# Mutating an antibody Fv against ribosomal protein bL25

The target was the large ribosomal subunit protein bL25 from Nitratidesulfovibrio vulgaris: MSELKTLSVRKRDGLGKGANRKLRAKTLVPGVFYNAEGLNVPIEMDTLPVEKLFEAVGRTTVFNIEVDDNGTKSTHPALFWQIQYHPVKNRFSHIDFRGVDLEKPVKIRVPLEFTGTAKGVKVGGKLEVYREALDISAKPLQMPSKITIDLTDLEIGKTISVNDLPLGEGVCAVADRNFAIVAVVSPKGEE

The starting binder was an antibody Fv, with heavy-chain and light-chain variable domains: VH: EVQLVESGGGLVQPGGSLKLSCAASGFTISPDDMNWVRQAPGKGLEWVARINPEIFFYDTYYADSVKDRFTISRDDSKNTAYLQMNNLKTEDTAVYYCARQPLRSENYFAYWGQGTLVTVSS VL: QTVVTQEPSLTVSPGGTVTLTCGSSTGAVTDSNNANWVQQKPGQAPRGLIGSTNIRASGTPARFSGSLLGGKAALTLSGVQPEDEAEYYCLLGVGGLRVFGGGTKLTVL

Predicted structure:
């Protein structure tokens, strides 16, 4: 499959409100990278590259974070975890990246995409969408960016629930019960 | 004020069990690794166990000397970490410290409890 | 079994400079070992000074610095003060596990 996208960041000395304000004044974004091994690295990065990366990978697609410590570089698979925004402007003010082990599952909220026109809708039913995203457990490289649900055969009075989803091998829904995702119901007021 | 307070230590016979608690105040443990570290009388520090936060699935890690006998756990709603010690041996005699390793801040093991003494003796 | 090795003791004069080292039996120490340095004074609980190889913990005086040196983690004290007399432990990460060194007793004379 394609080579992972890479974000170059720099290790920095110092955290806190004052240091972070100085970075943002220089069009840099402060952040932190951490992982399950206990690594905790304060970082800074250029605003434009990290915004472009987020547009491409969102919170679901693993990428490489390359940390530069005065010329010594290390590369870690990572996900966007928490993003703080400027309270008035729509720009990143701080970013947490979580490191991942490519061999261990992660849990991510993955958007659902509905395709096709349900048979039930074609005959006068109403489409009812109950969920637009679902918590998914999968290894980072197997994590889908979205789950596509084909509605074509969905009839009035029928539902698609969690256990009905076409999840691939190694991709599991995280749910405590088989709740409904989408259904076609009779129009309001029908006898 | 950030504090960690260990409790549950005491005298126990070999083969016995104890459960240690580490209650945190002044901060929330939920985003952090929590660690147990012990120090036998007159000896150096020995790392015992750590537990990841929820983002890393509460995964646990143990020193070989305690694996399969000790179980680390946490209850984030009570802001407390625990160490269940079973099949205790005389070499487990030590002061047991709870230590915080934050994942989001530069407080790298800055906060430790004062320790609780576990004595394993017949 | 990873063994972490530190000098058993070192002596330095007040105002002097000393470097403590921390080696691993499994190979060169790198940033991936997440070296931490912990100070313990007699009768007291330990206190973290440095994490992630070279990042000072909150409250750590600037005279303490961390680095990688010759395949080992290093803690350098510049302008040593009498209150720096303590035992210093190195903590290395290996595959999710942690291993303390034996500690270095620093004497300030």
């Amino acid at each position: 499959m394609s080579e992972l996208k890479t974000l170059s960041v720099r290790k920095r000395d110092g955290l806190g409100k004052g240091a972070n304000r100085k970075l943002r004044a220089k069009t840099l974004v402060p952040g932190v990278f951490y992982n399950a091994e206990g690594l905790n690295v304060p970082i800074e990065m250029d605003t434009l590259p990290v915004e472009k990366l987020f547009e491409a990978v969102g919170r679901t697609t693993v990428f490489n974070i390359e940390v530069d410590d005065n010329g010594t570089k290390s590369t870690h698979p990572a996900l966007f975890w928490q993003i703080q925004y400027h309270p008035v402007k729509n720009r990143f003010s701080h970013i947490d990246f979580r490191g991942v082990d490519l061999e261990k599952p992660v849990k991510i909220r993955v958007p659902l995409e509905f395709t096709g026109t349900a048979k039930g809708v074609k005959v006068g039913g109403k489409l009812e969408v109950y969920r637009e995203a679902l918590d998914i457990s999968a290894k980072p490289l197997q994590m889908p960016s979205k789950i596509t649900i084909d509605l074509t055969d969905l009839e009035i009075g029928k539902t698609i629930s969690v256990n009905d989803l076409p999840l691939g091998e190694g991709v599991c829904a995280v749910a405590d019960r088989n709740f409904a995702i989408v259904a076609v119901v009779s129009p309001k007021g029908e006898e | 004020e950030v504090q960690l307070v260990e409790s549950g230590g005491g005298l126990v016979q070999p083969g016995g069990s104890l459960k240690l608690s580490c209650a945190a105040s002044g901060f929330t443990i939920s985003p952090d690794d929590m660690n147990w570290v012990r120090q036998a009388p007159g000896k150096g520090l020995e790392w015992v166990a750590r537990i990841n936060p929820e983002i890393f699935f509460y995964d646990t890690y143990y020193a070989d000397s305690v694996k399969d006998r000790f179980t680390i756990s946490r209850d984030d709603s009570k802001n407390t970490a625990y160490l269940q010690m079973n099949n205790l041996k005389t070499e487990d005699t030590a002061v047991y410290y709870c230590a915080r390793q934050p994942l989001r801040s530069e407080n790298y093991f800055a906060y430790w409890g004062q320790g609780t003494l576990v004595t394993v003796s017949s | 079994q990873t063994v972490v090795t530190q000098e058993p003791s070192l002596t330095v004069s007040p105002g002097g400079t000393v470097t403590l080292t921390c080696g691993s039996s499994t190979g060169a120490v790198t940033d991936s070992n997440n070296a931490n340095w912990v100070q313990q004074k007699p009768g007291q609980a330990p206190r973290g000074l440095i994490g992630s190889t070279n990042i000072r913990a909150s409250g750590t005086p600037a005279r303490f610095s961390g680095s990688l040196l010759g395949g080992k983690a290093a803690l350098t004290l510049s302008g040593v003060q009498p209150e720096d007399e303590a035992e210093y432990y190195c903590l290395l990460g290996v595959g999710g596990l942690r291993v303390f060194g034996g500690g270095t007793k620093l004497t300030v004379l």

The site combined strands and loops. It ran along target Y34 to P42, including the turn at A36 and E37, and took in charged target residues such as K11, D69, D96 and K104.

All structures and binding effects described here were computed, and none came from measurements. Numbering is sequential along each chain rather than by an antibody scheme. Each variant was made from, and compared with, the best design so far, called the parent.

## Light-chain N54→S

Light-chain N54, in CDR-L2, hydrogen-bonded to target K11. With serine in its place, the binder was predicted to bind worse.

S54 kept no steady contact, probably because it was too short to reach the lysine. Heavy-chain contacts with target E37, G38 and N40 also dropped away, and the parent was kept.

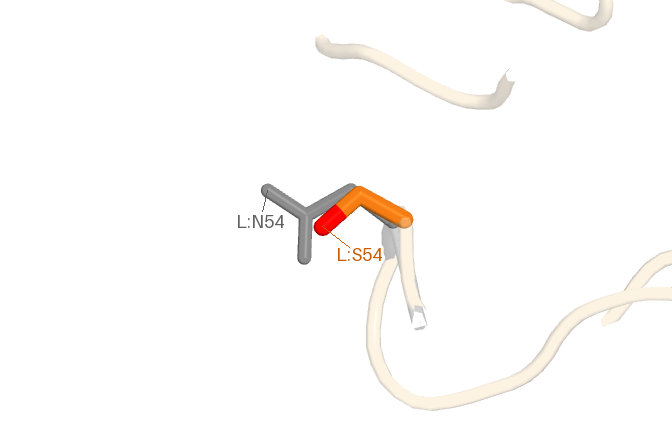
Light-chain N54→S, with the old binder laid onto the new pose; close-ups show old side chains in gray, new ones in orange and target residues in blue, though none was near enough to draw here. Each close-up shows one of several predicted models, with close polar atoms joined by dashes; the discussion ignores those that don't recur across predictions.

## Heavy-chain N52→L

Heavy-chain N52, in CDR-H2, rested against target A36 and hydrogen-bonded to its backbone. With N52→L, the predicted affinity fell sharply.

The variant could not be placed reliably on the target. Leucine is close to asparagine in size but has no polar tip, so it may have left that backbone without a partner.

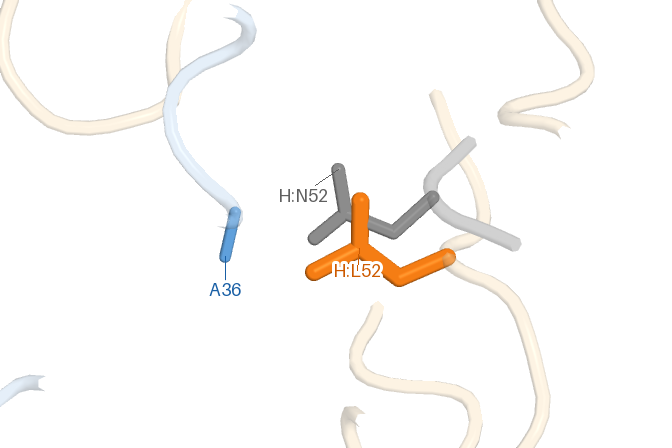
Heavy-chain N52→L beside target A36.

## Heavy-chain F56→K

The ring of heavy-chain F56, also in CDR-H2, lay against target Y34, N35 and A36. When lysine was introduced, the modelled complex was much weaker.

No dependable pose emerged. A flexible, charged chain was probably a poor substitute for a broad, nonpolar face.

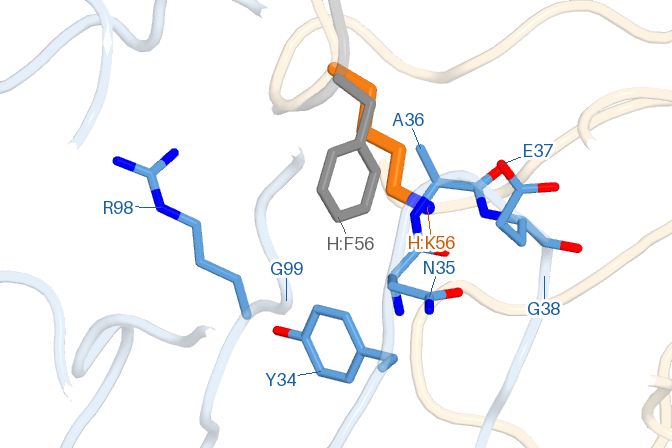
Heavy-chain F56→K laid onto the parent's pose, with target Y34, N35, A36, R98 and their neighbors.

## Heavy-chain R104→S

Heavy-chain R104, in CDR-H3, leaned on target Y34, hydrogen-bonded to target Q82 and formed a salt bridge with target D96. The predicted consequence of R104→S was a large loss of binding.

The new arrangement was uncertain, but serine lacks both the reach and the charge that those contacts seemed to need.

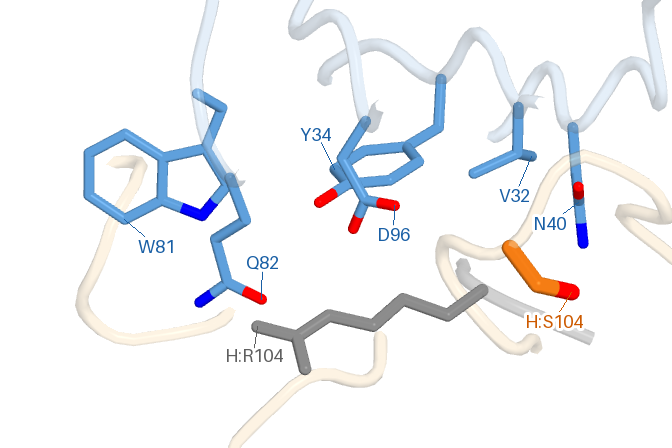
Heavy-chain R104→S laid onto the parent's pose, near target residues including Y34, Q82 and D96.

## Heavy-chain N52→S

This variant put serine at heavy-chain N52, the partner of the target A36 backbone. With N52→S in place, the binder was expected to bind far worse.

Its pose was unresolved. Serine can form hydrogen bonds, so together with the leucine result this suggested that the position needed polarity at a particular reach and angle.

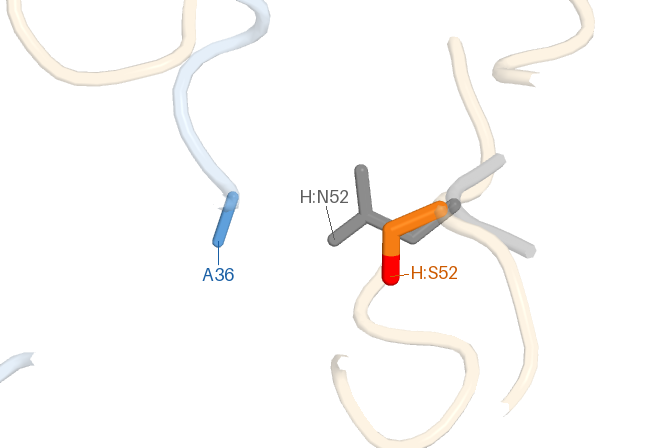
Heavy-chain N52→S next to target A36.

## Heavy-chain D59→F / light-chain G95→K

Heavy-chain D59, in CDR-H2, formed a salt bridge with target K104, while light-chain G95, in CDR-L3, only grazed target E37. With D59→F / G95→K, the computed affinity dropped steeply.

There was no trustworthy structure to inspect. Removing the charge pair could have been responsible, as could adding a long side chain where glycine had none.

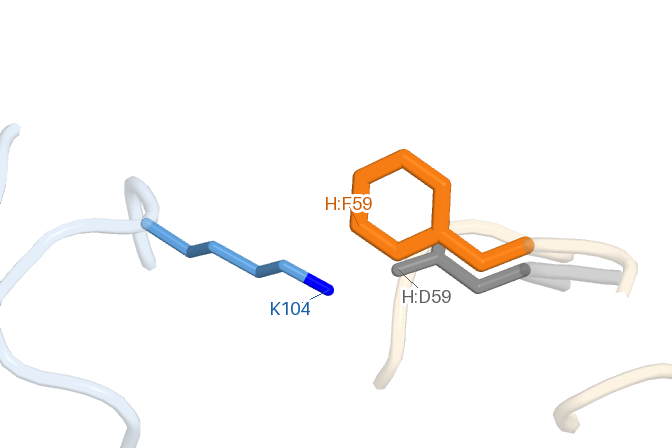
Heavy-chain D59→F laid onto the parent's pose, with target K104.

## Light-chain R98→K

Light-chain R98, in CDR-L3, hydrogen-bonded to the backbone of target E37. When R98→K was introduced, the complex was predicted to be about as tight as before, and the parent stayed.

The lysine made no lasting contact with the target, which suggested that this hydrogen bond had contributed little.

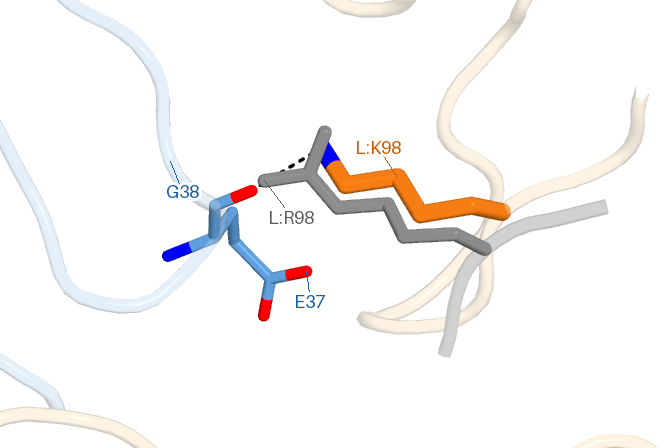
Light-chain R98→K near target E37 and G38.

## Heavy-chain F56→S

Here serine replaced heavy-chain F56, the ring covering target Y34, N35 and A36. The computed effect was a severe loss of binding.

The binder found no convincing position. Since a long charged residue and a small polar one both fared badly, the missing ring was the likeliest common cause.

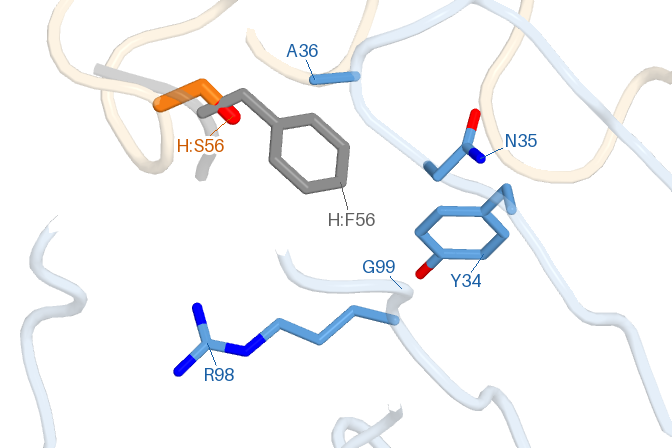
Heavy-chain F56→S laid onto the parent's pose, with target Y34, N35, A36, R98 and G99.

## Heavy-chain L103→F

Heavy-chain L103, in CDR-H3, pressed against target Y34, and its backbone hydrogen-bonded to target N40. With phenylalanine there, the binder was predicted to bind much worse.

No reliable pose was obtained. Both residues are hydrophobic, so shape was the probable issue: a larger, rigid ring may have crowded the tyrosine and displaced the loop.

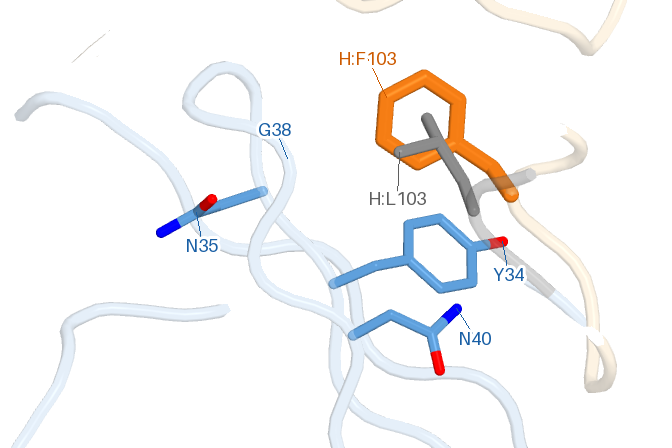
Heavy-chain L103→F among target Y34, N35, G38 and N40.

## Heavy-chain Q101→I / light-chain R98→Q

Heavy-chain Q101, in CDR-H3, hydrogen-bonded to the target backbone at G38, and light-chain R98 did so at target E37. With Q101→I / R98→Q, the modelled affinity fell a long way.

The pose was uncertain. Isoleucine's side chain cannot hydrogen-bond, and the arginine's bond had looked dispensable, so suspicion fell on Q101→I. However, R98→Q also removed a charge that lysine had preserved, and the effects could not be separated.

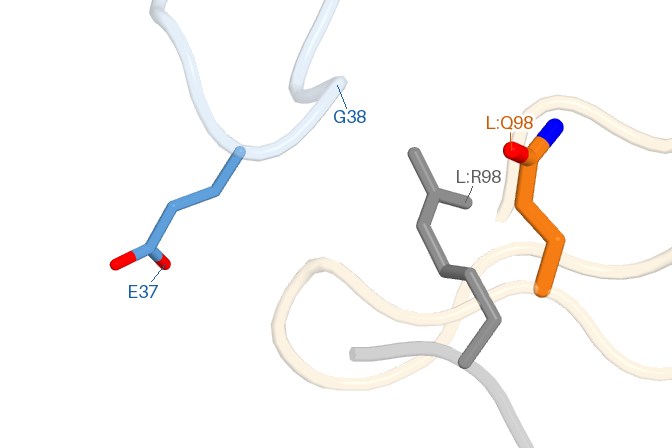
Light-chain R98→Q beside target E37 and G38.

## Heavy-chain R50→K / light-chain N54→Y

Heavy-chain R50, in CDR-H2, bonded to the target A36 backbone and lay against target E37, while light-chain N54 bonded to target K11. When R50→K / N54→Y was introduced, the predicted complex was far weaker.

Its contacts could not be read with confidence. Lysine may have missed arginine's hydrogen-bond geometry, tyrosine may have been too bulky, or both.

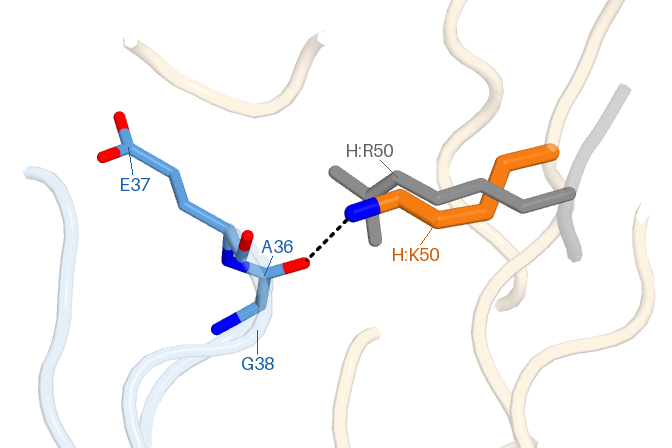
Heavy-chain R50→K with target A36, E37 and G38.

## Heavy-chain R104→N

Asparagine replaced heavy-chain R104, which touched target Y34, Q82 and D96. The result was a large decline in predicted binding.

As with serine, no clear pose emerged. A short, neutral side chain apparently could not stand in for a long cation reaching the target's aspartate.

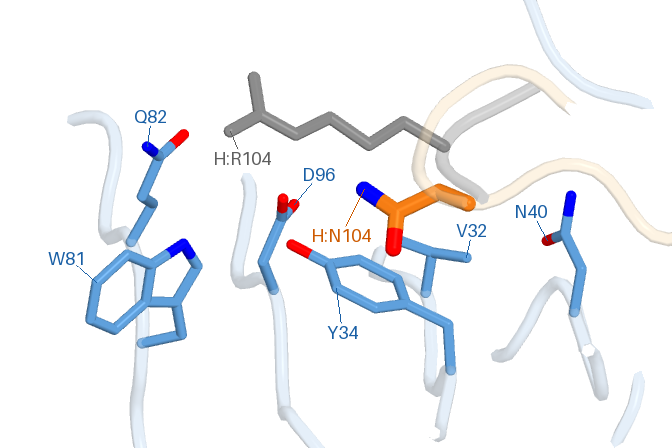
Heavy-chain R104→N laid onto the parent's pose, near target residues including Y34, Q82 and D96.

## Heavy-chain F57→D

Heavy-chain F57, in CDR-H2, sat against target P105, V106 and K107. With F57→D in place, the binder was predicted to bind better, and this variant became the parent.

D57 only brushed target P105 and K107. The backbone of heavy-chain I55 gained a hydrogen bond to target R98, while heavy-chain E106 lost its packing with target L15, as did light-chain I55 with target K11. The contacts alone did not clearly explain the gain, though an acid may have suited the neighborhood of target K104 and K107.

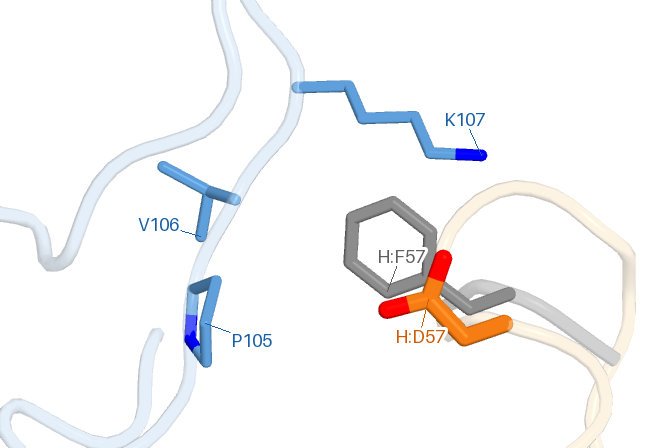
Heavy-chain F57→D beside target P105, V106 and K107.

## Light-chain D31→T

Light-chain D31, in CDR-L1, touched target K11 and D69, forming a salt bridge with the first but facing a like charge in the second. With D31→T, the predicted affinity rose, and the mutation was carried forward.

T31 nestled against target K11, V41 and D69 and hydrogen-bonded to that aspartate. Turning repulsion into a hydrogen bond probably outweighed the lost salt bridge. Heavy-chain R50 and Y61 also gained bonds to the target backbone, and heavy-chain E106 regained target L15, although heavy-chain S105 lost its bond to target N40.

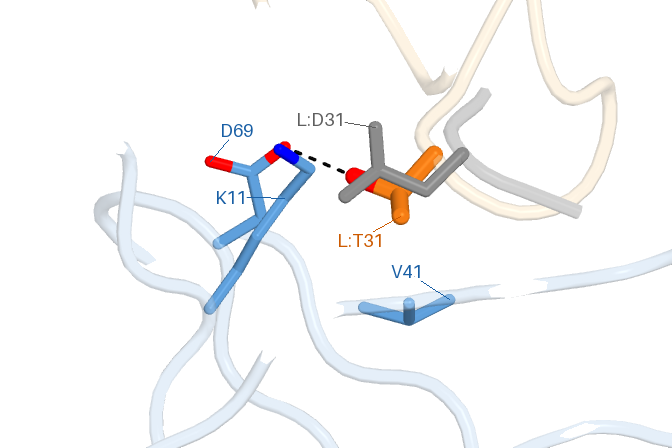
Light-chain D31→T with target K11, V41 and D69.

## Heavy-chain P102→T / Y108→K

In CDR-H3, heavy-chain P102 skimmed target N40, while heavy-chain Y108 lay against that residue and hydrogen-bonded to it. When P102→T / Y108→K was introduced, the modelled complex was much weaker, so the parent stayed.

Neither new residue held a steady contact, and the binder shifted, losing contacts with target Y34 and A36. The cause may have been the loss of proline's stiffness, tyrosine's grip, or both.

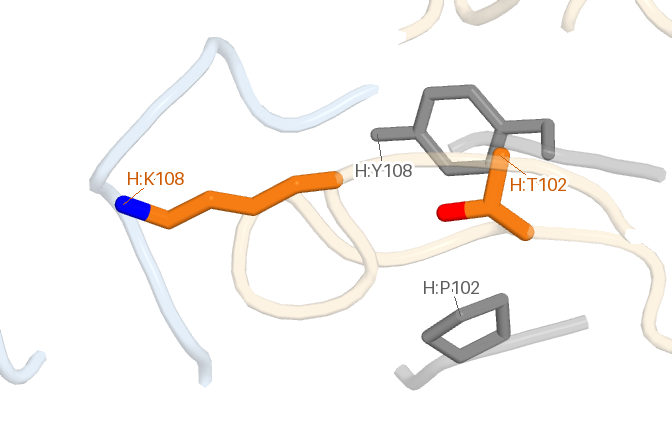
Heavy-chain P102→T / Y108→K, with the old binder laid onto the new pose and no target residue near enough to draw.

## Heavy-chain N52→V / Y108→T

Heavy-chain N52 and Y108 made packing contacts and hydrogen bonds with target A36 and N40, respectively. For N52→V / Y108→T, the prediction was weaker binding, and the pair was dropped.

V52 scarcely reached target A36, and T108 had no stable contact. Heavy-chain R50, Y61 and Q101 also lost bonds to the target backbone. Either shorter side chain could have loosened the surrounding network.

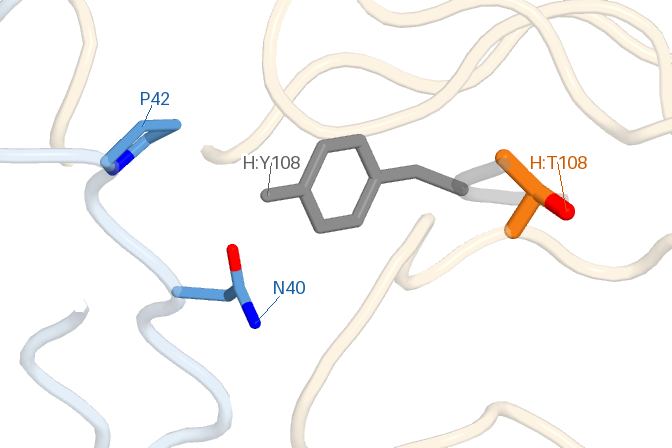
Heavy-chain Y108→T near target N40 and P42.

## Heavy-chain D33→M / light-chain S32→E

Heavy-chain D33, in CDR-H1, hardly touched target G38, and light-chain S32, in CDR-L1, made only glancing contact with target L39, S74 and H76. With D33→M / S32→E in place, the binder was expected to bind better, and both mutations were kept.

M33 settled against target A36 and G38, while E32 hydrogen-bonded to target S74 and H76. Heavy-chain E54 gained a salt bridge with target K107, though heavy-chain R50 and N52 gave up some contact with the target's turn. The longer side chains plausibly closed gaps, but neither was tested alone.

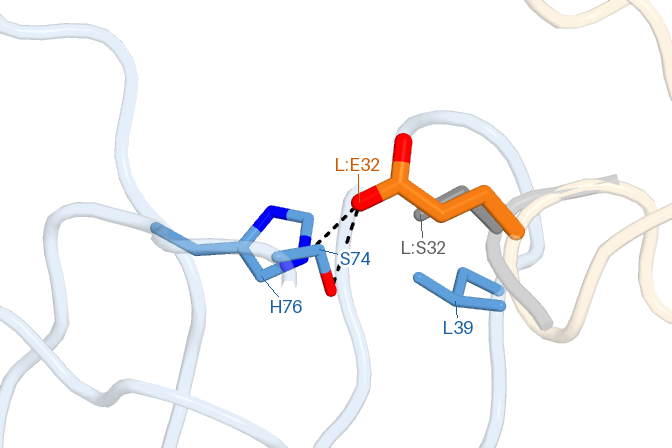
Light-chain S32→E with target L39, S74 and H76.

## Heavy-chain D33→M / F57→D with light-chain D31→T / S32→E

The best design overall carried these four mutations: VH: EVQLVESGGGLVQPGGSLKLSCAASGFTISPDMMNWVRQAPGKGLEWVARINPEIFDYDTYYADSVKDRFTISRDDSKNTAYLQMNNLKTEDTAVYYCARQPLRSENYFAYWGQGTLVTVSS VL: QTVVTQEPSLTVSPGGTVTLTCGSSTGAVTTENNANWVQQKPGQAPRGLIGSTNIRASGTPARFSGSLLGGKAALTLSGVQPEDEAEYYCLLGVGGLRVFGGGTKLTVL

It was predicted to bind far better than the start. In its confidently modelled interface, heavy-chain D57 had joined heavy-chain D59 in forming a salt bridge with target K104.

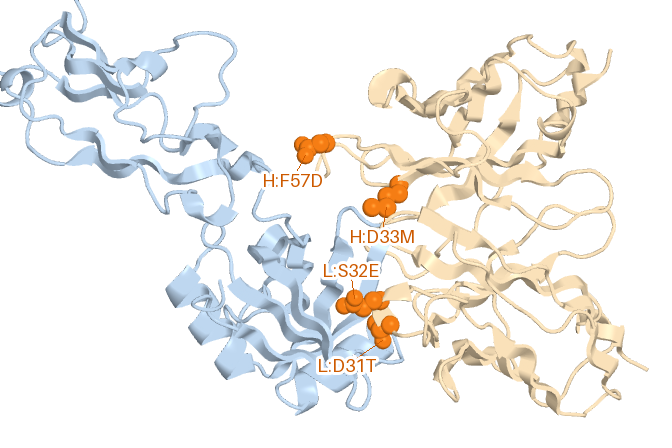
The whole final complex, with the target in pale blue, the binder in pale orange and side chains that differ from the start as orange spheres.

## What this target wants from a binder

The predictions favored a close fit along target Y34 to N40. The clearest requirements were on the heavy chain: an aromatic ring at F56, a leucine-sized hydrophobe at L103, an amide at N52 for the target A36 backbone, and a long cation at R104 for target D96. Light-chain N54 was preferred over serine opposite target K11, whereas light-chain R98 tolerated lysine. Heavy-chain R50, D59, Q101 and Y108 also seemed worth keeping for their polar contacts, although they were changed only in pairs.

Around that core, the predictions favored an acid at heavy-chain 57, near the target's lysines, and a neutral hydrogen-bond donor at light-chain 31. Methionine at heavy-chain 33 and glutamate at light-chain 32 were favored together. They argued against shortening the core side chains, removing their polar tips, putting a ring at heavy-chain 103, or facing target D69 with another negative charge.